Substitutions in a minibinder against a Streptomyces DUF6409 protein

The target is a DUF6409 family protein from an unclassified Streptomyces, and the sequence used may be one domain of it. The site is a set of strands with neighbouring loops and short helical stretches, mixing hydrophobic, polar and charged side chains. The binder is a helical protein of 88 residues. All structures and binding outcomes here come from computation, and none is measured.

Target sequence: MTSPASASATKLLPIGTVIRVRIAKGLSTRVGKAVILSHIDPTDPKSSYGVWFYPAGDAKAGQGGTVTLVFRKEITRVHGALDDLSERTLRHIDRGLRDFGPSHPVRITASSLRLRKRHARLSGI

Starting binder: SEDDDPIERRNRMINLFMKFDAELQEVARENPNKSPSEIIQEFMKINKDFYMALSDIRSSDGDSDEDDERIMKEFGKAFQNILNRLIQ

The two are predicted to dock like this:
């Protein structure tokens, strides 16, 4: 049901949201998880999302994962929580973004998510 | 082959954009005393370098589809927004 959600669907999904995506182009299809790292145009509710995408299966350090854009139409499920990503996965994402400058929004976001995950673990002691 | 995978080619285009976007965002931060004319010149050089590098990414059929056009439109809008912010 999409029409009732229109009144609340004017908001972009928040930075750090874990999502499942399906990207189809020509005869190729990729399915996997992604983490929202940026909004390409934060003033446009139809903005694409800058994401780290890791194809179906677990993300591995620099293997199969990459920064990309996804359209809202390519998001097939919204997961909420940072709990869906391990510290190892977040560390690999942060390492995979090393080619970006330290002030780039996607790198700042990846580092922040990693620190939040680590802080949550240490607080449970 | 992996070189002909249209999703991988899309991802390479997007990765290139994200890196040049980072470079453009650093222009005014690294040189806060530059004039608007100097900022425009540096912006145009980086923009030119982006499109030259983009031309090296191949399409197996040479045609673009609606999603490619939307992505390119978003790149252009993002670059223009950066320029507008830098010269105000």
């Amino acid at each position: 049901m999409t029409s009732p959600a229109s009144a609340s669907a004017t908001k972009l999904l928040p930075i750090g949201t874990v999502i499942r995506v399906r990207i189809a182009k020509g005869l190729s299809t990729r399915v996997g998880k992604a983490v929202i790292l940026s909004h390409i145009d934060p003033t446009d509710p139809k903005s694409s999302y800058g994401v780290w995408f890791y194809p179906a299966g677990d993300a591995k350090a620099g293997q199969g994962g990459t920064v990309t854009l996804v359209f809202r139409k390519e998001i097939t499920r919204v997961h909420g929580a940072l709990d869906d990503l391990s510290e190892r996965t977040l560390r690999h994402i942060d390492r995979g973004l090393r080619d970006f400058g330290p002030s780039h929004p996607v790198r700042i976001t990846a580092s922040s998510l990693r620190l939040r995950k680590r802080h949550a673990r240490l607080s449970g002691i | 082959s992996e070189d002909d995978d249209p999703i991988e080619r899309r991802n390479r285009m997007i990765n290139l954009f994200m890196k040049f976007d980072a470079e453009l965002q650093e222009v005014a931060r690294e040189n806060p005393n530059k004039s608007p004319s100097e900022i425009i010149q540096e912006f145009m050089k980086i923009n030119k370098d982006f499109y030259m590098a983009l031309s090296d990414i191949r399409s197996s059929d040479g045609d673009s589809d609606e999603d490619d056009e939307r992505i390119m439109k978003e790149f252009g809008k993002a670059f223009q927004n950066i320029l507008n912010r830098l010269i105000q």

The binder meets the target mainly through helices 1 and 3. Each round makes substitutions in the incumbent, the best design so far, and is compared with it.

Round 1. I7E + I14Y + I71W. Binder Ile7 lies against target Ile23, Ser28, Thr29 and Arg30, binder Ile14 against target Thr68 and Leu69, and binder Ile71 against target Phe71. The set is predicted to be very harmful. No reliable pose emerges, so new contacts cannot be read. Burying a charge and forcing in two large rings could each be responsible.

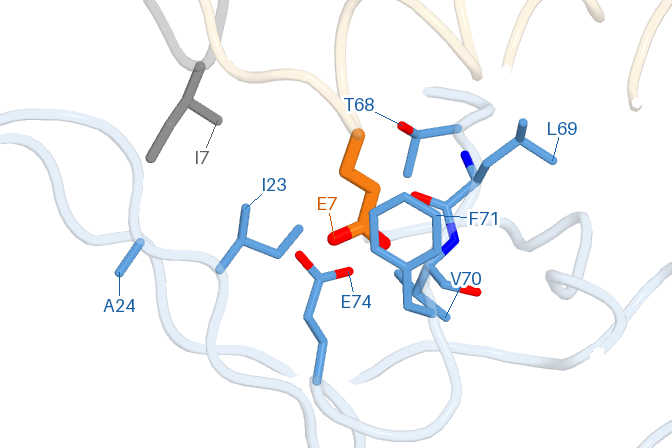
I7E overlaid on the earlier pose near target Ile23, Thr68 and Leu69, with the old side chain gray, the new one orange and target residues blue. These views use one predicted model apiece and draw its polar contacts as dashes; only those that persist from model to model count as bonds in the text.

Round 2. M18G + A22G + R70E. In helix 1, Met18 touches target Phe100 and Ala22 touches target His104. In helix 3, Arg70 rests on target Phe71 and hydrogen-bonds to the Lys46 backbone. The modelled interface deteriorates, and the pose shifts. Gly18 makes a backbone hydrogen bond with target Gly101, Gly22 has no steady partner, and Glu70 keeps only the Phe71 contact. The glycines remove packing surface and may also loosen the helix.

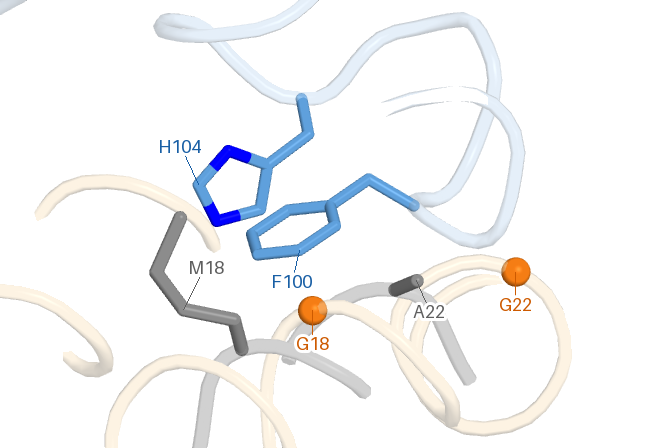
M18G + A22G near target Phe100 and His104, with the old binder overlaid on the new pose.

Round 3. I7L + D65I + R70H. Binder Ile7 and Arg70 start with the contacts described above, and Asp65, in a binder loop, forms a salt bridge with target Lys25. The prediction is strongly unfavourable, with no dependable placement of the binder. Lost polar contacts or the altered shape at position 7 could be the cause.

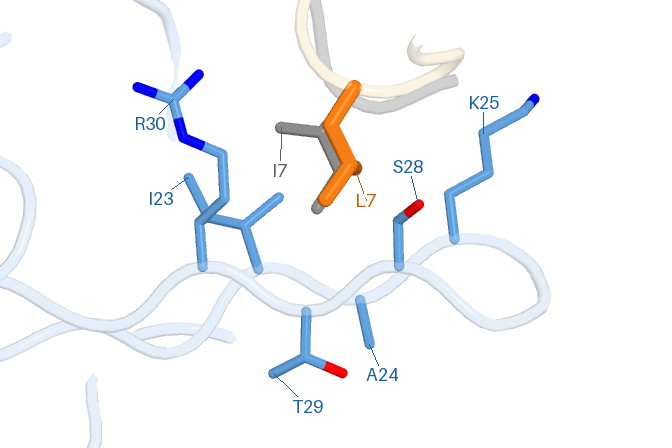
I7L beside target Ile23, Ser28, Thr29 and Arg30.

Round 4. D3I + P6E + N81K. Binder Asp3 and Asn81 have no steady partners, while Pro6 touches target Lys25 and Ser28. The modelled interface improves greatly, and this design becomes the incumbent. In a shifted pose, Ile3 covers target Ile23, Ala24 and Ser28 through Arg30, and Glu6 pairs with target Lys25. Lys81 forms a salt bridge with target Asp41 and a hydrogen bond with Thr43. Binder Asp4 also replaces Asp5 as a partner of target Arg30. Added packing and complementary charges at both ends of the site probably explain the gain, though no single substitution can be credited.

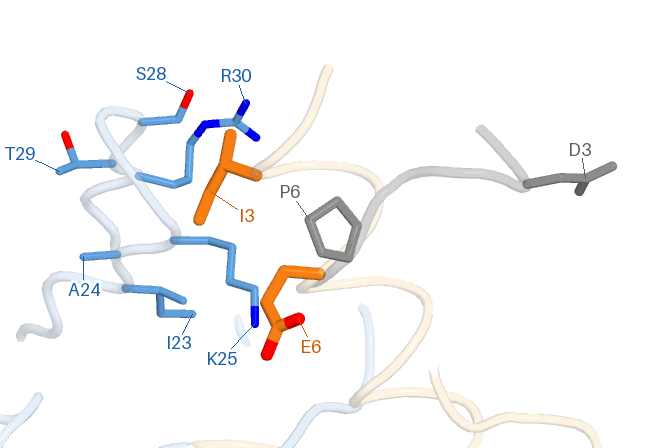
D3I + P6E near target Ile23, Lys25, Ser28 and Arg30, with the old binder overlaid on the new pose.

Round 5. D4Q + F17L. Binder Asp4 holds the salt bridge with target Arg30, and Phe17 rests on target Ile40. The pair is predicted to be very harmful. Gln4 offers Arg30 only a neutral hydrogen bond, and Leu17 hardly reaches Ile40. Binder Phe75 also loses target Ile40 and Leu69, suggesting that a hydrophobic cluster loosens as the charge pair disappears.

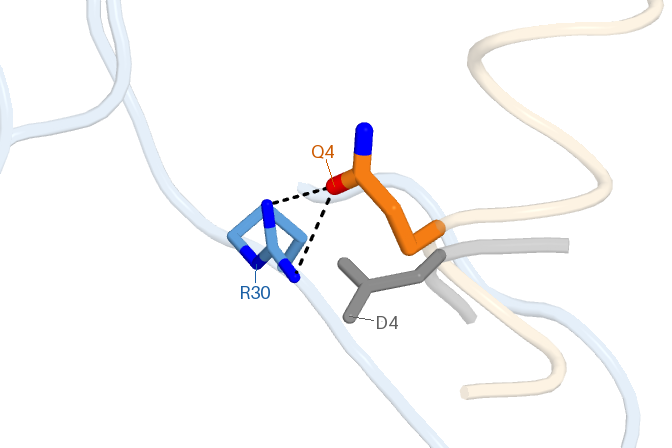
D4Q beside target Arg30.

Round 6. E6F + I71L + E74Q. Binder Glu6 pairs with target Lys25, Ile71 touches target Leu69 and Phe71, and binder Glu74 hydrogen-bonds to the side chain and backbone of target Ser48. A large deterioration follows in the model. Phe6 lies against target Ile23 and Lys25 without a salt bridge, while Leu71 and Gln74 keep their predecessors' partners. With so much contact preserved, the removal of two negative charges is a plausible cause.

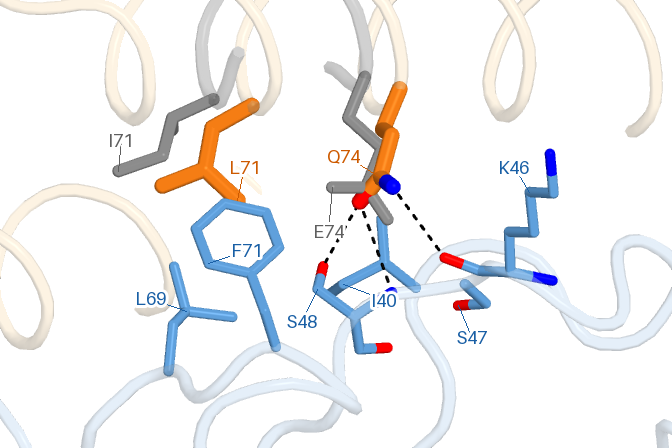
E74Q + I71L near target Ser47, Ser48, Leu69 and Phe71.

Round 7. R10K + F17L. Binder Arg10 lies across target Leu69 and Phe71, hydrogen-bonds to the Leu69 backbone and pairs with target Glu74. Binder Phe17 touches target Ile40. These substitutions are predicted to do substantial harm. Lys10 keeps the salt bridge but loses the backbone bond and Phe71, probably because it lacks arginine's flat, multi-donor head. Leu17 again falls short of Ile40. Its presence in two large losses makes it a suspect, although it is never tested alone.

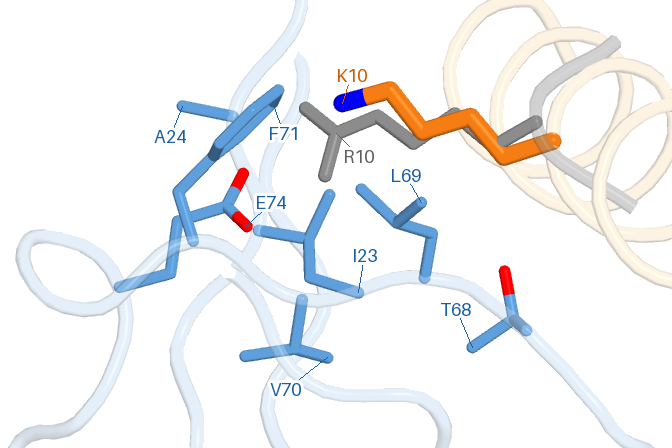
R10K near target Leu69, Phe71 and Glu74.

Round 8. F17Y + I71E + E74K. The outgoing binder residues contact target Ile40 (Phe17), Leu69 and Phe71 (Ile71), and Ser48 (Glu74). The modelled interface deteriorates sharply. Tyr17 keeps Ile40 and adds a hydrogen bond to its backbone, but Glu71 loses Leu69 and Lys74 only grazes target Asp44 and Lys46. The likely costs are a charge on a hydrophobic patch and the loss of an acceptor for Ser48.

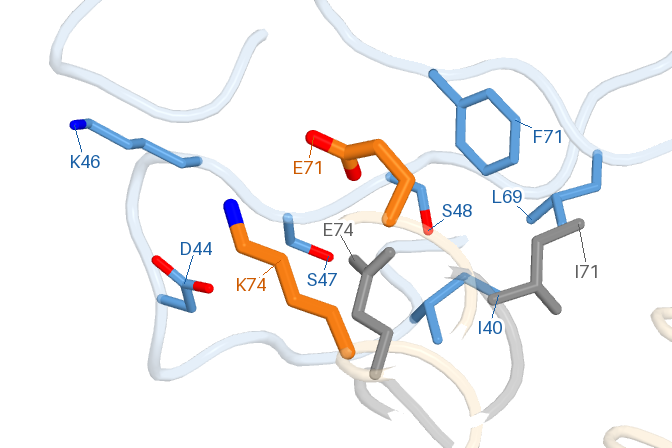
E74K + I71E near target Asp44, Lys46, Ser48, Leu69 and Phe71.

Round 9. I3F + I7Y. Binder Ile3 covers the target patch around Ile23 and Arg30. Ile7 touches both of those residues and bonds through its backbone to target Thr68. The pair is predicted to be harmless, with no clear gain, and the incumbent stays. Phe3 touches only target Ser28, whereas Tyr7 keeps Ile23 and Arg30 and reaches Phe53. The larger ring at position 7 may offset the packing lost at position 3.

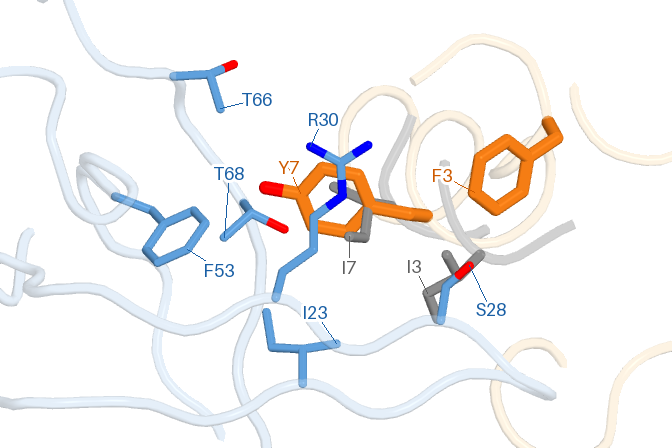
I3F + I7Y near target Ile23, Ser28, Arg30 and Phe53, with the old binder overlaid on the new pose.

Round 10. I3Y + I7S. The same two binder isoleucines are replaced, both of them neighbours of target Ile23 and Arg30. The predicted effect is severely harmful, and the binder finds no convincing pose. Since a ring at position 3 is tolerated in round 9, the small, polar Ser7 is the likelier cause, although the Tyr3 hydroxyl cannot be excluded.

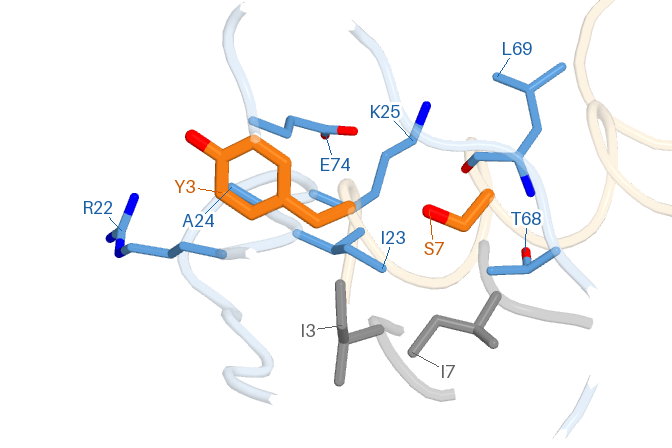
I3Y + I7S overlaid on the earlier pose near target Ile23, Lys25 and Thr68.

Round 11. R9Q + A78S. Binder Arg9 sits close to the like charge of target Lys25, and Ala78 just brushes target Ile40. The modelled interface becomes much worse. Gln9 has no steady partner and Ser78 still brushes Ile40, while binder Ile14 and Ile71 both lose target Leu69. Relieving a repulsion would ordinarily help, and the substituted residues' own contacts do not explain the result.

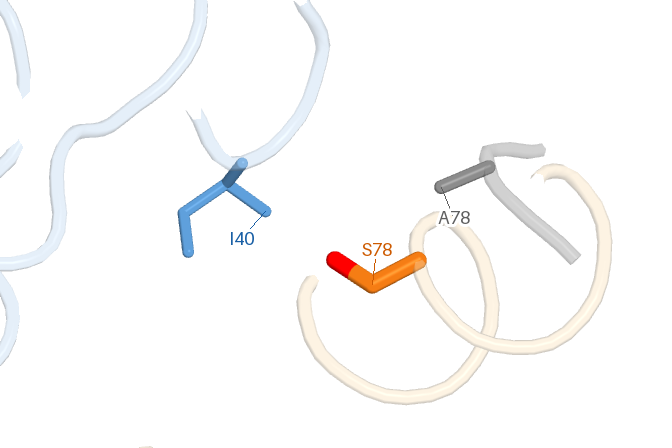
A78S beside target Ile40.

Round 12. I3H + N11T + K81H. Binder Ile3 covers the target's Ile23 patch, Asn11 hydrogen-bonds to target Thr66 and the Val67 backbone, and Lys81 engages target Asp41 and Thr43. The combination is predicted to be harmful. His3 makes no lasting contact, Thr11 trades Thr66 for Thr68, and His81 keeps Thr43 but loses Asp41. Histidine, being mostly neutral, probably replaces neither the hydrophobic packing nor the salt bridge.

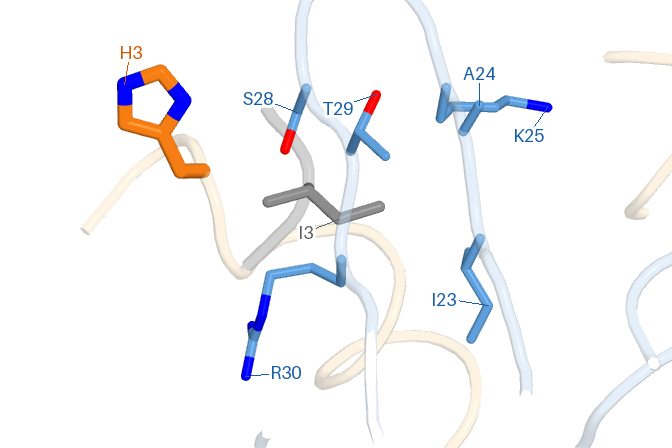
I3H near target Ile23, Ala24, Ser28 and Arg30.

Round 13. I3V + E6P + F75L. Binder Ile3 lies on the target's Ile23 patch, Glu6 pairs with target Lys25, and Phe75 spans target Ile40 and Leu69. In the model, the interface deteriorates badly. Val3 loses steady contact, Pro6 touches Lys25 without a charge to offer, and Leu75 reaches only Leu69. The pose shifts and several contacts of the starting design return, suggesting that positions 3 and 6 help set the seating of helix 1.

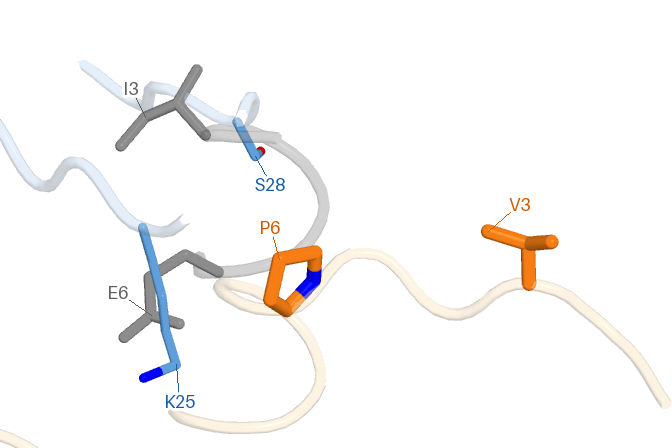
I3V + E6P near target Lys25 and Ser28, with the old binder overlaid on the new pose.

Round 14. N11V + N15M. Binder Asn11 bonds to target Thr66 and Val67, and Asn15 scarcely touches target Val67 and Phe100. The modelled interface fares about the same, so the incumbent stands. Val11 packs against target Val67, Thr68 and Phe100, and Met15 reaches Val67, Phe100, His104 and Val106. The new hydrophobic contact may simply balance the lost hydrogen bonds.

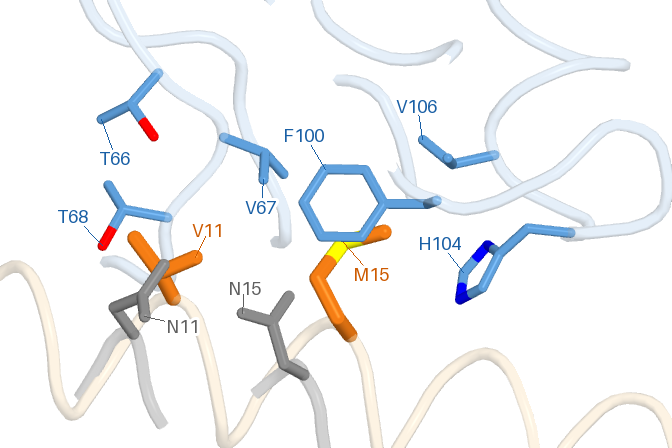
N11V + N15M near target Val67, Phe100, His104 and Val106.

Round 15. N11F + I14L. Binder Asn11 has the same two hydrogen bonds, and Ile14 touches target Gly50, Val67, Thr68 and Leu69. The pair is predicted to be helpful and is carried forward in a new incumbent. Phe11 lies against target Val67 and Phe100, while Leu14 keeps Gly50 and Thr68. Binder Ile7 exchanges target Arg30 for Phe53 and Thr68, and Asn15 now bonds to target His104. A ring may fill this hydrophobic corner better than valine does, but Leu14 could share the credit.

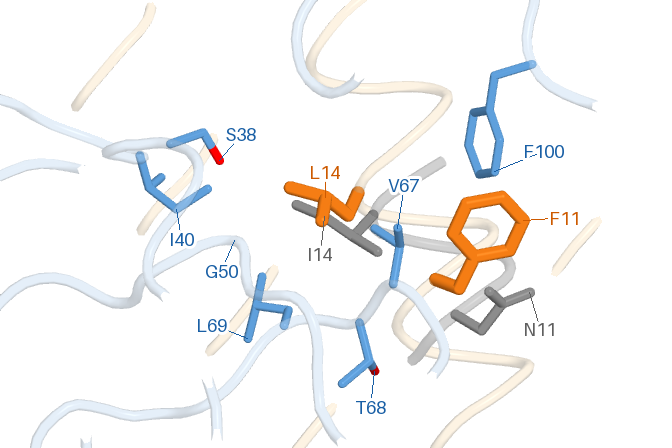
I14L + N11F near target Gly50, Val67, Thr68 and Phe100.

Round 16. R70K + F75Y + A78L. Binder Arg70 rests on target Phe71 near the like charge of Lys73, Phe75 spans target Ile40 and Leu69, and Ala78 grazes target Ile40 and Asp41. The modelled interface deteriorates. Lys70 gains a salt bridge with target Asp44 and a bond to the Lys46 backbone, but neither Tyr75 nor Leu78 holds a steady contact. Added bulk may push helix 3 off the hydrophobic patch, outweighing the polar gains.

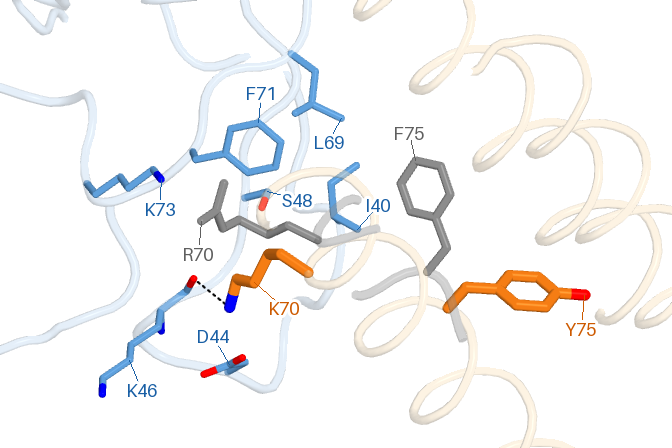
R70K + F75Y near target Ile40, Asp44, Lys46, Leu69 and Phe71.

Round 17. E2T + E74K. Binder Glu2 touches target Lys25, and binder Glu74 lies against target Ser47 and Ser48, hydrogen-bonding to the latter. Considerable harm is predicted. Thr2 still touches Lys25, but Lys74 leaves the serines for target Ile40 and Asp41, and binder Asp65 loses its salt bridge with Lys25. As in round 8, lysine cannot accept hydrogen bonds from Ser48, which may account for much of the loss.

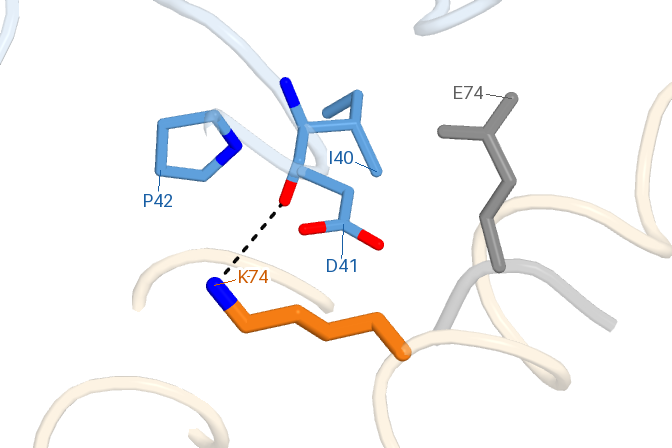
E74K near target Ile40, Asp41 and Pro42, with the old binder overlaid on the new pose.

The best design is that of round 15, which carries D3I + P6E + N11F + I14L + K81 from N81K. Its interface is modelled with confidence and is predicted to be far better than that of the start.

Final binder: SEIDDEIERRFRMLNLFMKFDAELQEVARENPNKSPSEIIQEFMKINKDFYMALSDIRSSDGDSDEDDERIMKEFGKAFQKILNRLIQ

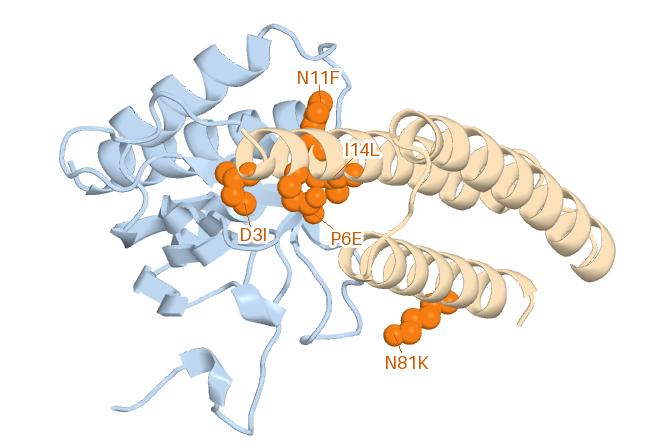
The whole final complex, with the target pale blue, the binder pale orange and side chains that differ from the start as orange spheres.

The predictions favour a binder that covers the target's hydrophobic patches and matches the charges around them, although every inference rests on grouped substitutions. For packing, they favour isoleucines at binder positions 3 and 7 around target Ile23, with the Phe3 and Tyr7 pair tolerated. They also favour Phe11 against target Val67 and Phe100, accompanied by Leu14, and binder Phe17, Ile71 and Phe75 over target Ile40, Leu69 and Phe71.

Among polar contacts, the models prefer acidic binder residues at 4, 6 and 65 for target Arg30 and Lys25, and glutamate at 74 for target Ser48. Binder Arg10 suits the target's Glu74 and Leu69 backbone, and Lys81 suits its Asp41. The predictions argue against small or charged residues at binder position 7, smaller side chains at 17 and 75, added bulk at 75 and 78 together, glycines at 18 and 22, and a positive charge at 74. Even conservative exchanges appear in large predicted losses, so shape seems to matter here as well as chemical class.